Nanobody mutations against a bacterial CBS domain-containing protein

The site on this bacterial CBS domain-containing protein posed a problem of polar recognition. Its short helices and loops mixed acids, bases and hydroxyl groups with a few aliphatic side chains, so a binder had to replace the hydrogen bonds these polar groups would otherwise make with water. All structures and binding outcomes here were computed, not measured.

Target: MNVKVHELMAASVVTTQPHVTVEHVRGILERNKIGAIPVVDTDGHPVGIVSATDLVADLKAGSPISSVMTEKVYTVPKYEDVSIAARVMRNHKIHRVVVTHEQQVVGILSAFDLLKLVEGHRFVAKNAPTGSKRRGGKRQ

Starting nanobody: QVQLVESGGGLVQAEGSLRLSCLVSGDTFDDNEFGWYRQAPGKQREFVARIGISGNNIYADSVRGRFTISKDNSKKTLYLQMGSLQPEDTAVYYCRLQLEGGYWGQGTQVTVSS

The two are predicted to dock like this:
Amino acid sequence: MNVKVHELMAASVVTTQPHVTVEHVRGILERNKIGAIPVVDTDGHPVGIVSATDLVADLKAGSPISSVMTEKVYTVPKYEDVSIAARVMRNHKIHRVVVTHEQQVVGILSAFDLLKLVEGHRFVAKNAPTGSKRRGGKRQ
Amino acid sequence: QVQLVESGGGLVQAEGSLRLSCLVSGDTFDDNEFGWYRQAPGKQREFVARIGISGNNIYADSVRGRFTISKDNSKKTLYLQMGSLQPEDTAVYYCRLQLEGGYWGQGTQVTVSS
């Protein structure tokens, strides 16, 4: 069974633009209770990403977000397998990917969102203890 | 694990030059963006220069034409060549890995005397 990126990502997307100030973006992140925001051009194409962590330093409040954003944006299409998004995150040591549809930003998928894939699963130990008695029920 | 270590700061007379270096440890240097920022006493940290993925360097208006950012992939070192220095350039200069959740260096002091 293939879980697709759009099935795990946040239902709404909040974006910003390169000229918006650091102060305003901090406010957007806080008000929307989100950890990162894609930066888009006037056509909705991703041109950067900013996380709350990027804004921790005592940055000049009036600076445009383009001065602090990460321009190397890793994207995945919304119908892509979640495993691809997970691999991109691991390979590039990032915690979020920008989700696109027809080159427009439609969301963000985070490593935290991926935890939904393991909720409710029982994991079978690789080296199960010897001599243990089974109490009934199934193990995974 | 990524570490960034700045060096090359010091005291210089107005109109002088300095070259800052930032040695980057780890295996993420070649494919990432890096930048320089500065923070004067009592002021907020501000952008100075960034070396972009597409080869375009970006500079704050206050340093355009005077500062040049570059990198040497073989030495895993980011540089900031600073010319025509003025007292207003006095600050602690920081290098930064510009990756989501990226790292800052510890900073190097630059002091420009009149």
């Amino acid at each position: 069974m293939n879980v697709k990126v759009h099935e795990l990502m946040a239902a709404s997307v909040v974006t910003t633009q390169p000229h918006v100030t650091v102060e305003h973006v901090r406010g957007i992140l806080e008000r929307n209770k989100i950890g990162a925001i894609p930066v888009v051009d006037t056509d909705g194409h991703p041109v950067g990403i900013v996380s709350a962590t990027d804004l921790v330093a005592d940055l000049k409040a009036g600076s445009p977000i383009s001065s602090v954003m990460t321009e190397k944006v890793y994207t995945v299409p919304k119908y892509e397998d979640v495993s691809i998004a997970a691999r991109v995150m691991r390979n590039h040591k990032i915690h979020r990917v920008v989700v696109t549809h027809e080159q427009q930003v439609v969301g963000i998928l985070s490593a935290f969102d991926l935890l939904k894939l393991v909720e409710g699963h029982r994991f079978v130990a690789k080296n199960a203890p010897t001599g243990s008695k089974r109490r009934g029920g199934k193990r995974q | 694990q990524v570490q960034l270590v700045e060096s090359g700061g010091g005291l210089v007379q107005a109109e002088g030059s300095l070259r800052l270096s930032c040695l980057v440890s780890g295996d993420t240097f070649d494919d990432n963006e890096f930048g320089w920022y500065r923070q004067a006493p009592g002021k907020q940290r501000e952008f100075v220069a960034r070396i972009g993925i597409s080869g375009n360097n970006i500079y704050a208006d206050s340093v355009r034409g005077r500062f040049t950012i570059s990198k040497d992939n073989s030495k895993k070192t980011l540089y900031l060549q600073m010319g025509s220095l003025q007292p207003e350039d006095t600050a602690v200069y920081y290098c930064r890995l510009q990756l989501e959740g990226g790292y800052w260096g510890q900073g190097t002091q630059v002091t420009v005397s009149s």

Residues were numbered sequentially along each chain, with no antibody scheme. Mutations always refer to the binder.

Variant 1. R96S replaced a CDR3 arginine with a small hydroxyl side chain. The starting design, which was the first working design, had no reliable pose, so the arginine's partners were unknown. Per the model, R96S probably lowered affinity. The variant also lacked a dependable pose, leaving the loss unexplained, and R96 stayed.

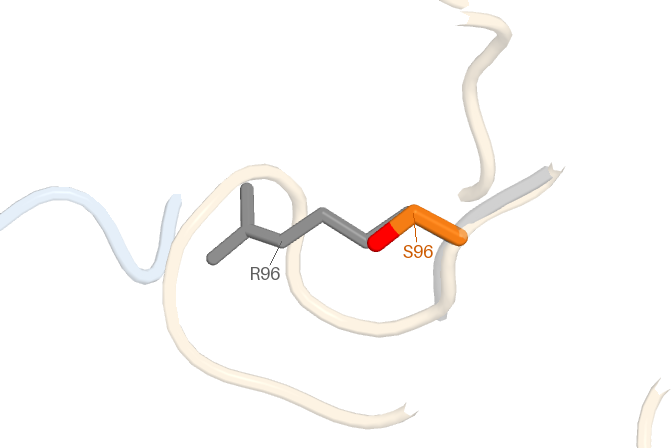
R96S with the old binder laid onto the new pose and no target residue close enough to draw; close-ups show old side chains in gray, new ones in orange and target residues in blue. In every panel, a dashed line is a polar contact in that particular model; the text follows the consensus of the predictions, so the two can differ.

Variant 2. R50Q and G52N removed a charge and enlarged a glycine in CDR2, where no contacts could yet be assigned. My reading of the prediction was that the pair weakened binding. The pose remained uncertain, neither mutation could be singled out, and both were dropped.

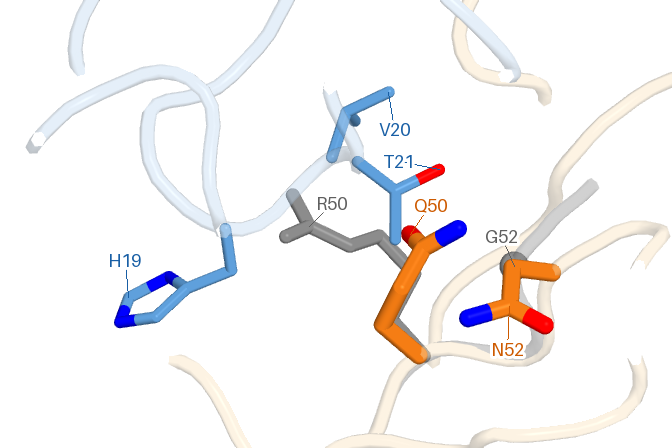
R50Q and G52N with target H19, V20 and T21, the old binder laid onto the new pose.

Variant 3. D27G and D31N removed two CDR1 acids, also without known partners. This variant seemed, in the model, to bind about as strongly as the working design. Shedding negative charge did not settle the pose, and neither mutation was kept.

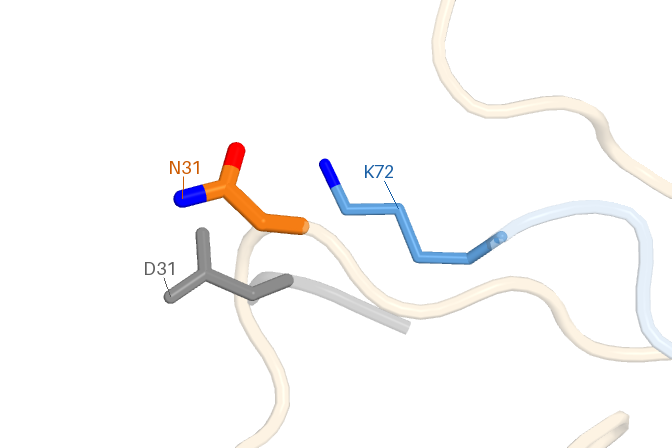
D31N with target K72.

Variant 4. F34V exchanged a CDR1 aromatic, its contacts undefined, for a smaller branched side chain. Frankly, the mutant looked like a predicted improvement, and it became the working design. A credible pose appeared, although V34 had no consistent contact with the target. The effect was presumably indirect, perhaps through the seating of the loop that carried binder E33.

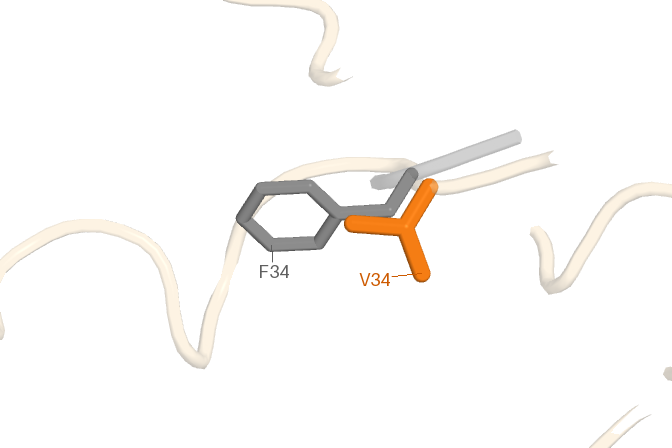
F34V, with no target residue close enough to draw.

Variant 5. D30S and E33D in CDR1 were combined with E100D in CDR3. D30 had no stable partner. E33 packed on target E71, despite their like charges, and hydrogen-bonded to the backbone of E71 and K72. E100 packed on target I94 and H95, hydrogen-bonded to the H95 side chain and backbone, and formed a salt bridge with target R96. According to the model, the combination probably cut affinity sharply. The pose became unreliable, possibly because two anchoring acids were shortened at once, and all three mutations were discarded.

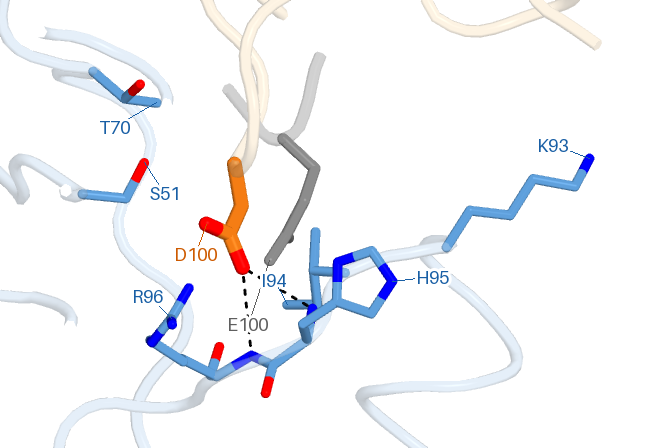
E100D with target S51, T70, K93, I94, H95 and R96.

Variant 6. G102S added a hydroxyl side chain to a CDR3 glycine that only grazed target D54. My expectation from the calculation was that it strengthened binding, and it was kept. S102 hydrogen-bonded to D54 through both backbone and side chain, a pairing well suited to a carboxylate and the likely source of the gain. Binder E100 meanwhile traded its salt bridge with target R96 for a hydrogen bond to that residue's backbone.

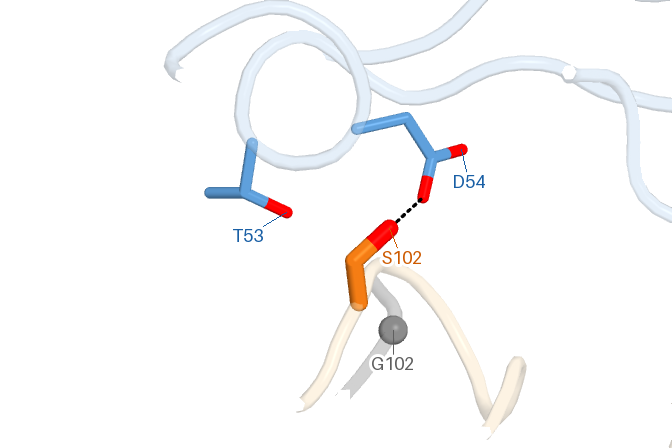
G102S with target T53 and D54.

Variant 7. E33D and E100D were paired, with D30 left intact. E33 now packed on target T70 as well as E71 and kept both backbone hydrogen bonds, while E100 engaged target I94, H95 and R96. The variant appeared, by prediction, to bind far less strongly than the working design and was set aside. The pose again became uncertain, so D30S was not needed for such a collapse.

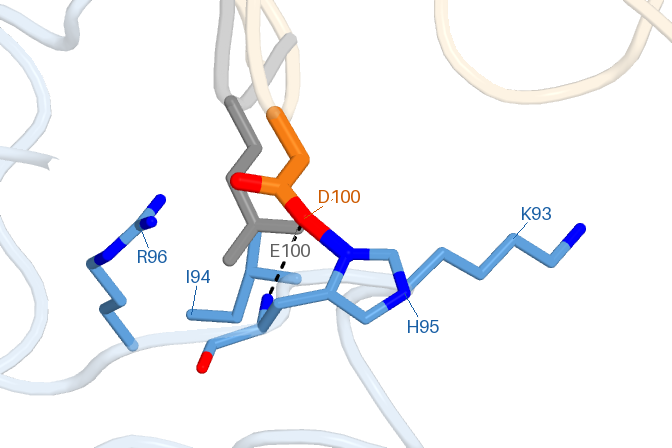
E100D with target K93, I94, H95 and R96.

Variant 8. E33D alone took one methylene from the acid lying along target T70, E71 and K72. In the model, this looked like a large step backward, and E33 was retained. D33 still packed on E71 and bonded to its backbone, but lost the T70 packing and the K72 backbone bond. Binder W104 also came off target L59. Aspartate was probably too short to span this loop, yet still bore the unfavorable charge beside E71.

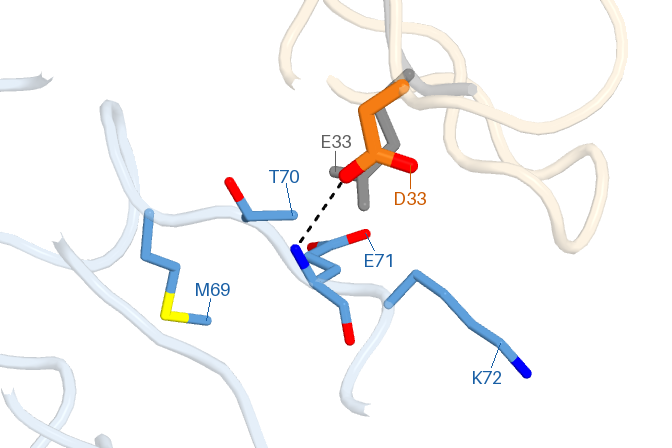
E33D with target M69, T70, E71 and K72.

Variant 9. E100D alone shortened the acid that touched target I94, H95 and the R96 backbone. Per the model, it probably did not alter affinity, and the working design stood. D100 lost the R96 bond but kept the I94 and H95 contacts, while binder D31 gained a backbone hydrogen bond to target K72. Either acid apparently reached H95, making E33D the likelier main cause of the paired loss.

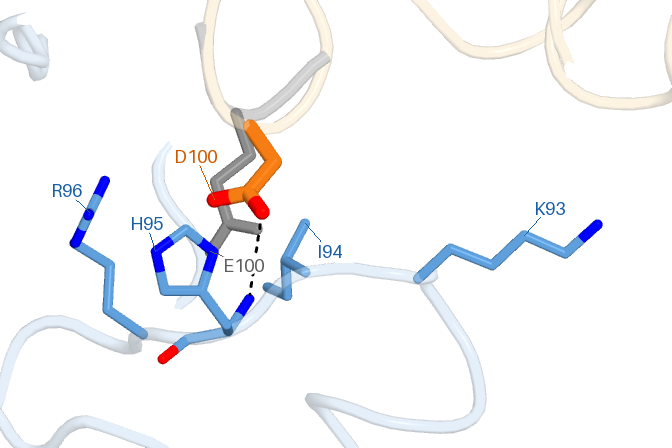
E100D with target K93, I94, H95 and R96.

Variant 10. G52S put a side chain on a CDR2 glycine that lightly brushed target E71. My guess from the modelling was that it greatly weakened binding, so G52 stayed. No trustworthy pose remained to explain why. The position may have had no spare room, or needed a backbone shape favored by glycine. Either would fit variant 2, although G52N was not isolated there.

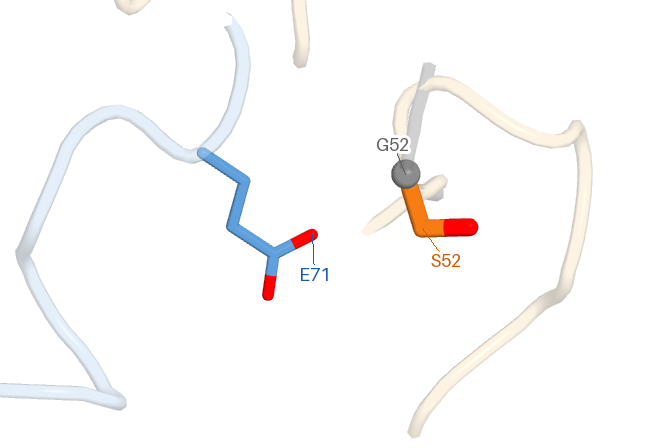
G52S with target E71.

Variant 11. I53Y in CDR2 was combined with E100D. I53 packed on target K72, and E100 still held target I94, H95 and the R96 backbone. The variant seemed, computationally, to bind more strongly than the working design, and both mutations were carried forward. Y53 also packed on K72, and D100 again gave up the R96 bond. Since E100D alone had been neutral, tyrosine was the likelier contributor, perhaps by offering the lysine a broad aromatic face.

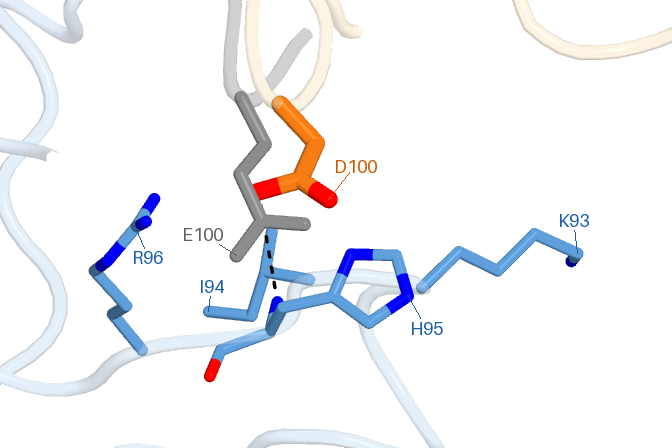
E100D with target K93, I94, H95 and R96.

Variant 12. S54G and I58K in CDR2 came with L99S in CDR3. S54 had no lasting contact, I58 grazed target E71, and L99 only brushed target H92 and K93. On balance, the mutant looked like a predicted step forward and became the working design. K58 formed a salt bridge with E71, while G54 and S99 made no regular contact. Elsewhere, binder Q39 gained a hydrogen bond to target D58, and binder Q98 one to the target V68 backbone. The new charge pair was a plausible reason, but the three mutations were never separated.

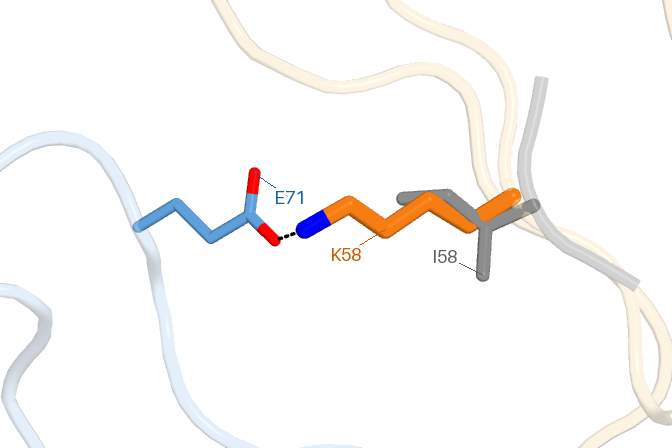
I58K with target E71.

Variant 13. E33D was tried again, now with binder K58 paired to target E71. The glutamate still packed on target T70 and E71 and bonded to the backbone of E71 and K72. The model indicated that the mutation probably lowered affinity, and it was not kept. D33 lost the same T70 and K72 contacts as before, again suggesting insufficient reach. Binder Q98 picked up packing on T70, which may have softened the loss.

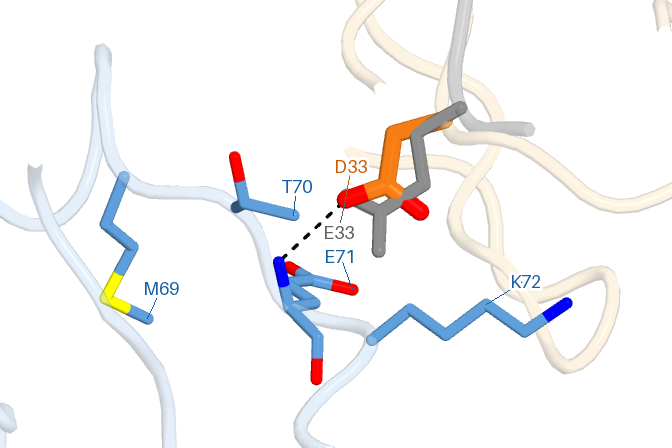
E33D with target M69, T70, E71 and K72.

Variant 14. D27T, Y53Q and S102R changed all three CDRs. D27 barely met target K93, Y53 packed on K72, and S102 hydrogen-bonded to D54. My reading was that predicted binding weakened severely, and the set was dropped. The pose was no longer reliable. Losing the ring or crowding the serine's place with arginine could have been responsible, but neither was tested alone.

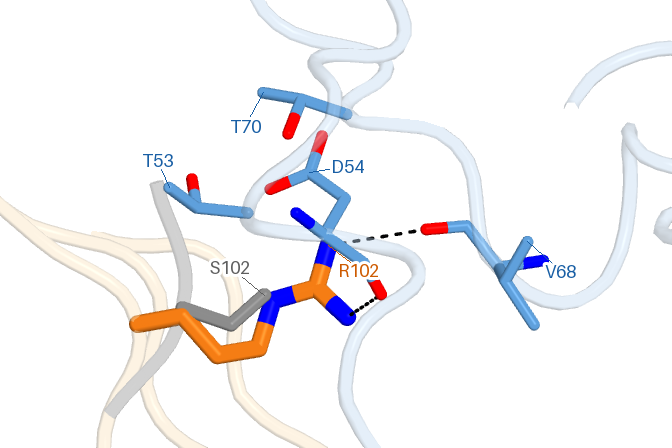
S102R with target T53, D54, V68 and T70.

Variant 15. R96V replaced the binder arginine that formed a salt bridge with target D54, packed on V68 and hydrogen-bonded to the V68 backbone. It seemed from the model that this variant bound far less strongly than the working design, and R96 was retained. No dependable pose survived. Valine, like serine in variant 1, lacked the length and charge that probably let arginine link D54 and V68.

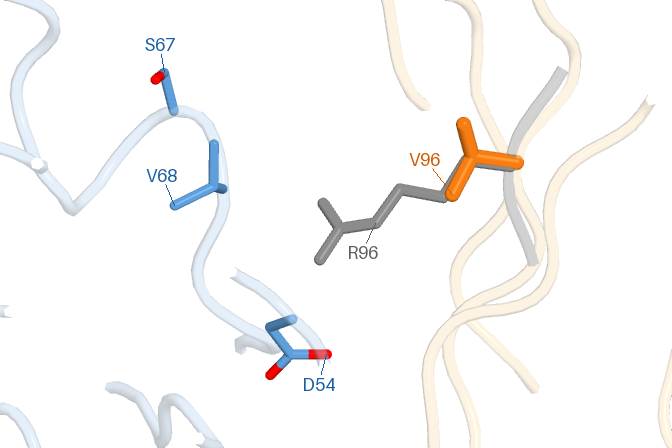
R96V with target D54, S67 and V68, the variant laid onto the earlier design's pose.

The best design was variant 12, carrying F34V, I53Y, S54G, I58K, L99S, D100 from E100D, and G102S. It was predicted to bind far better than the start, with a confidently modelled interface.

Final nanobody: QVQLVESGGGLVQAEGSLRLSCLVSGDTFDDNEVGWYRQAPGKQREFVARIGYGGNNKYADSVRGRFTISKDNSKKTLYLQMGSLQPEDTAVYYCRLQSDGSYWGQGTQVTVSS

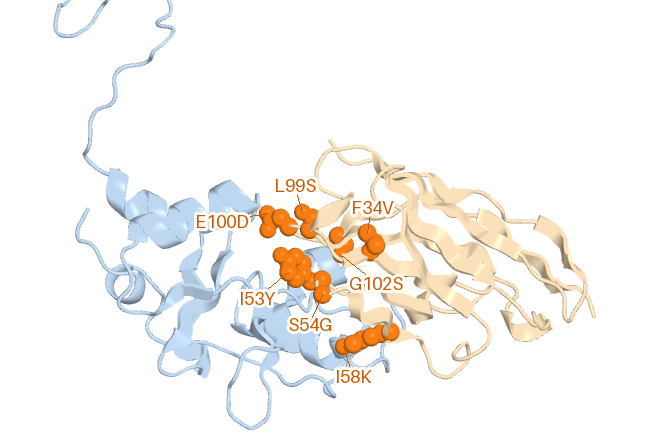
The final complex, with the target pale blue, the binder pale orange and side chains that differ from the start as orange spheres.

The predictions favored a binder that met target D54 with an arginine at position 96 and a small hydrogen-bond donor at 102. At the target's T70 to K72 loop, they favored a full-length glutamate at binder position 33 and glycine at 52. Less certainly, they also favored an aromatic at 53 against K72 and a lysine at 58, which joined binder R50 in pairing with E71. Either acid served at binder position 100 against target H95, and valine was preferred to phenylalanine at 34.

Other binder contacts went untested. Q39, Q44, R45 and W104 covered target A57 to A61, Y37 and F47 met S67, and Q98 hydrogen-bonded along V68 to T70. The changes the predictions most clearly disfavored were shortening binder E33, adding a side chain at G52 and replacing binder R96 with a small neutral residue.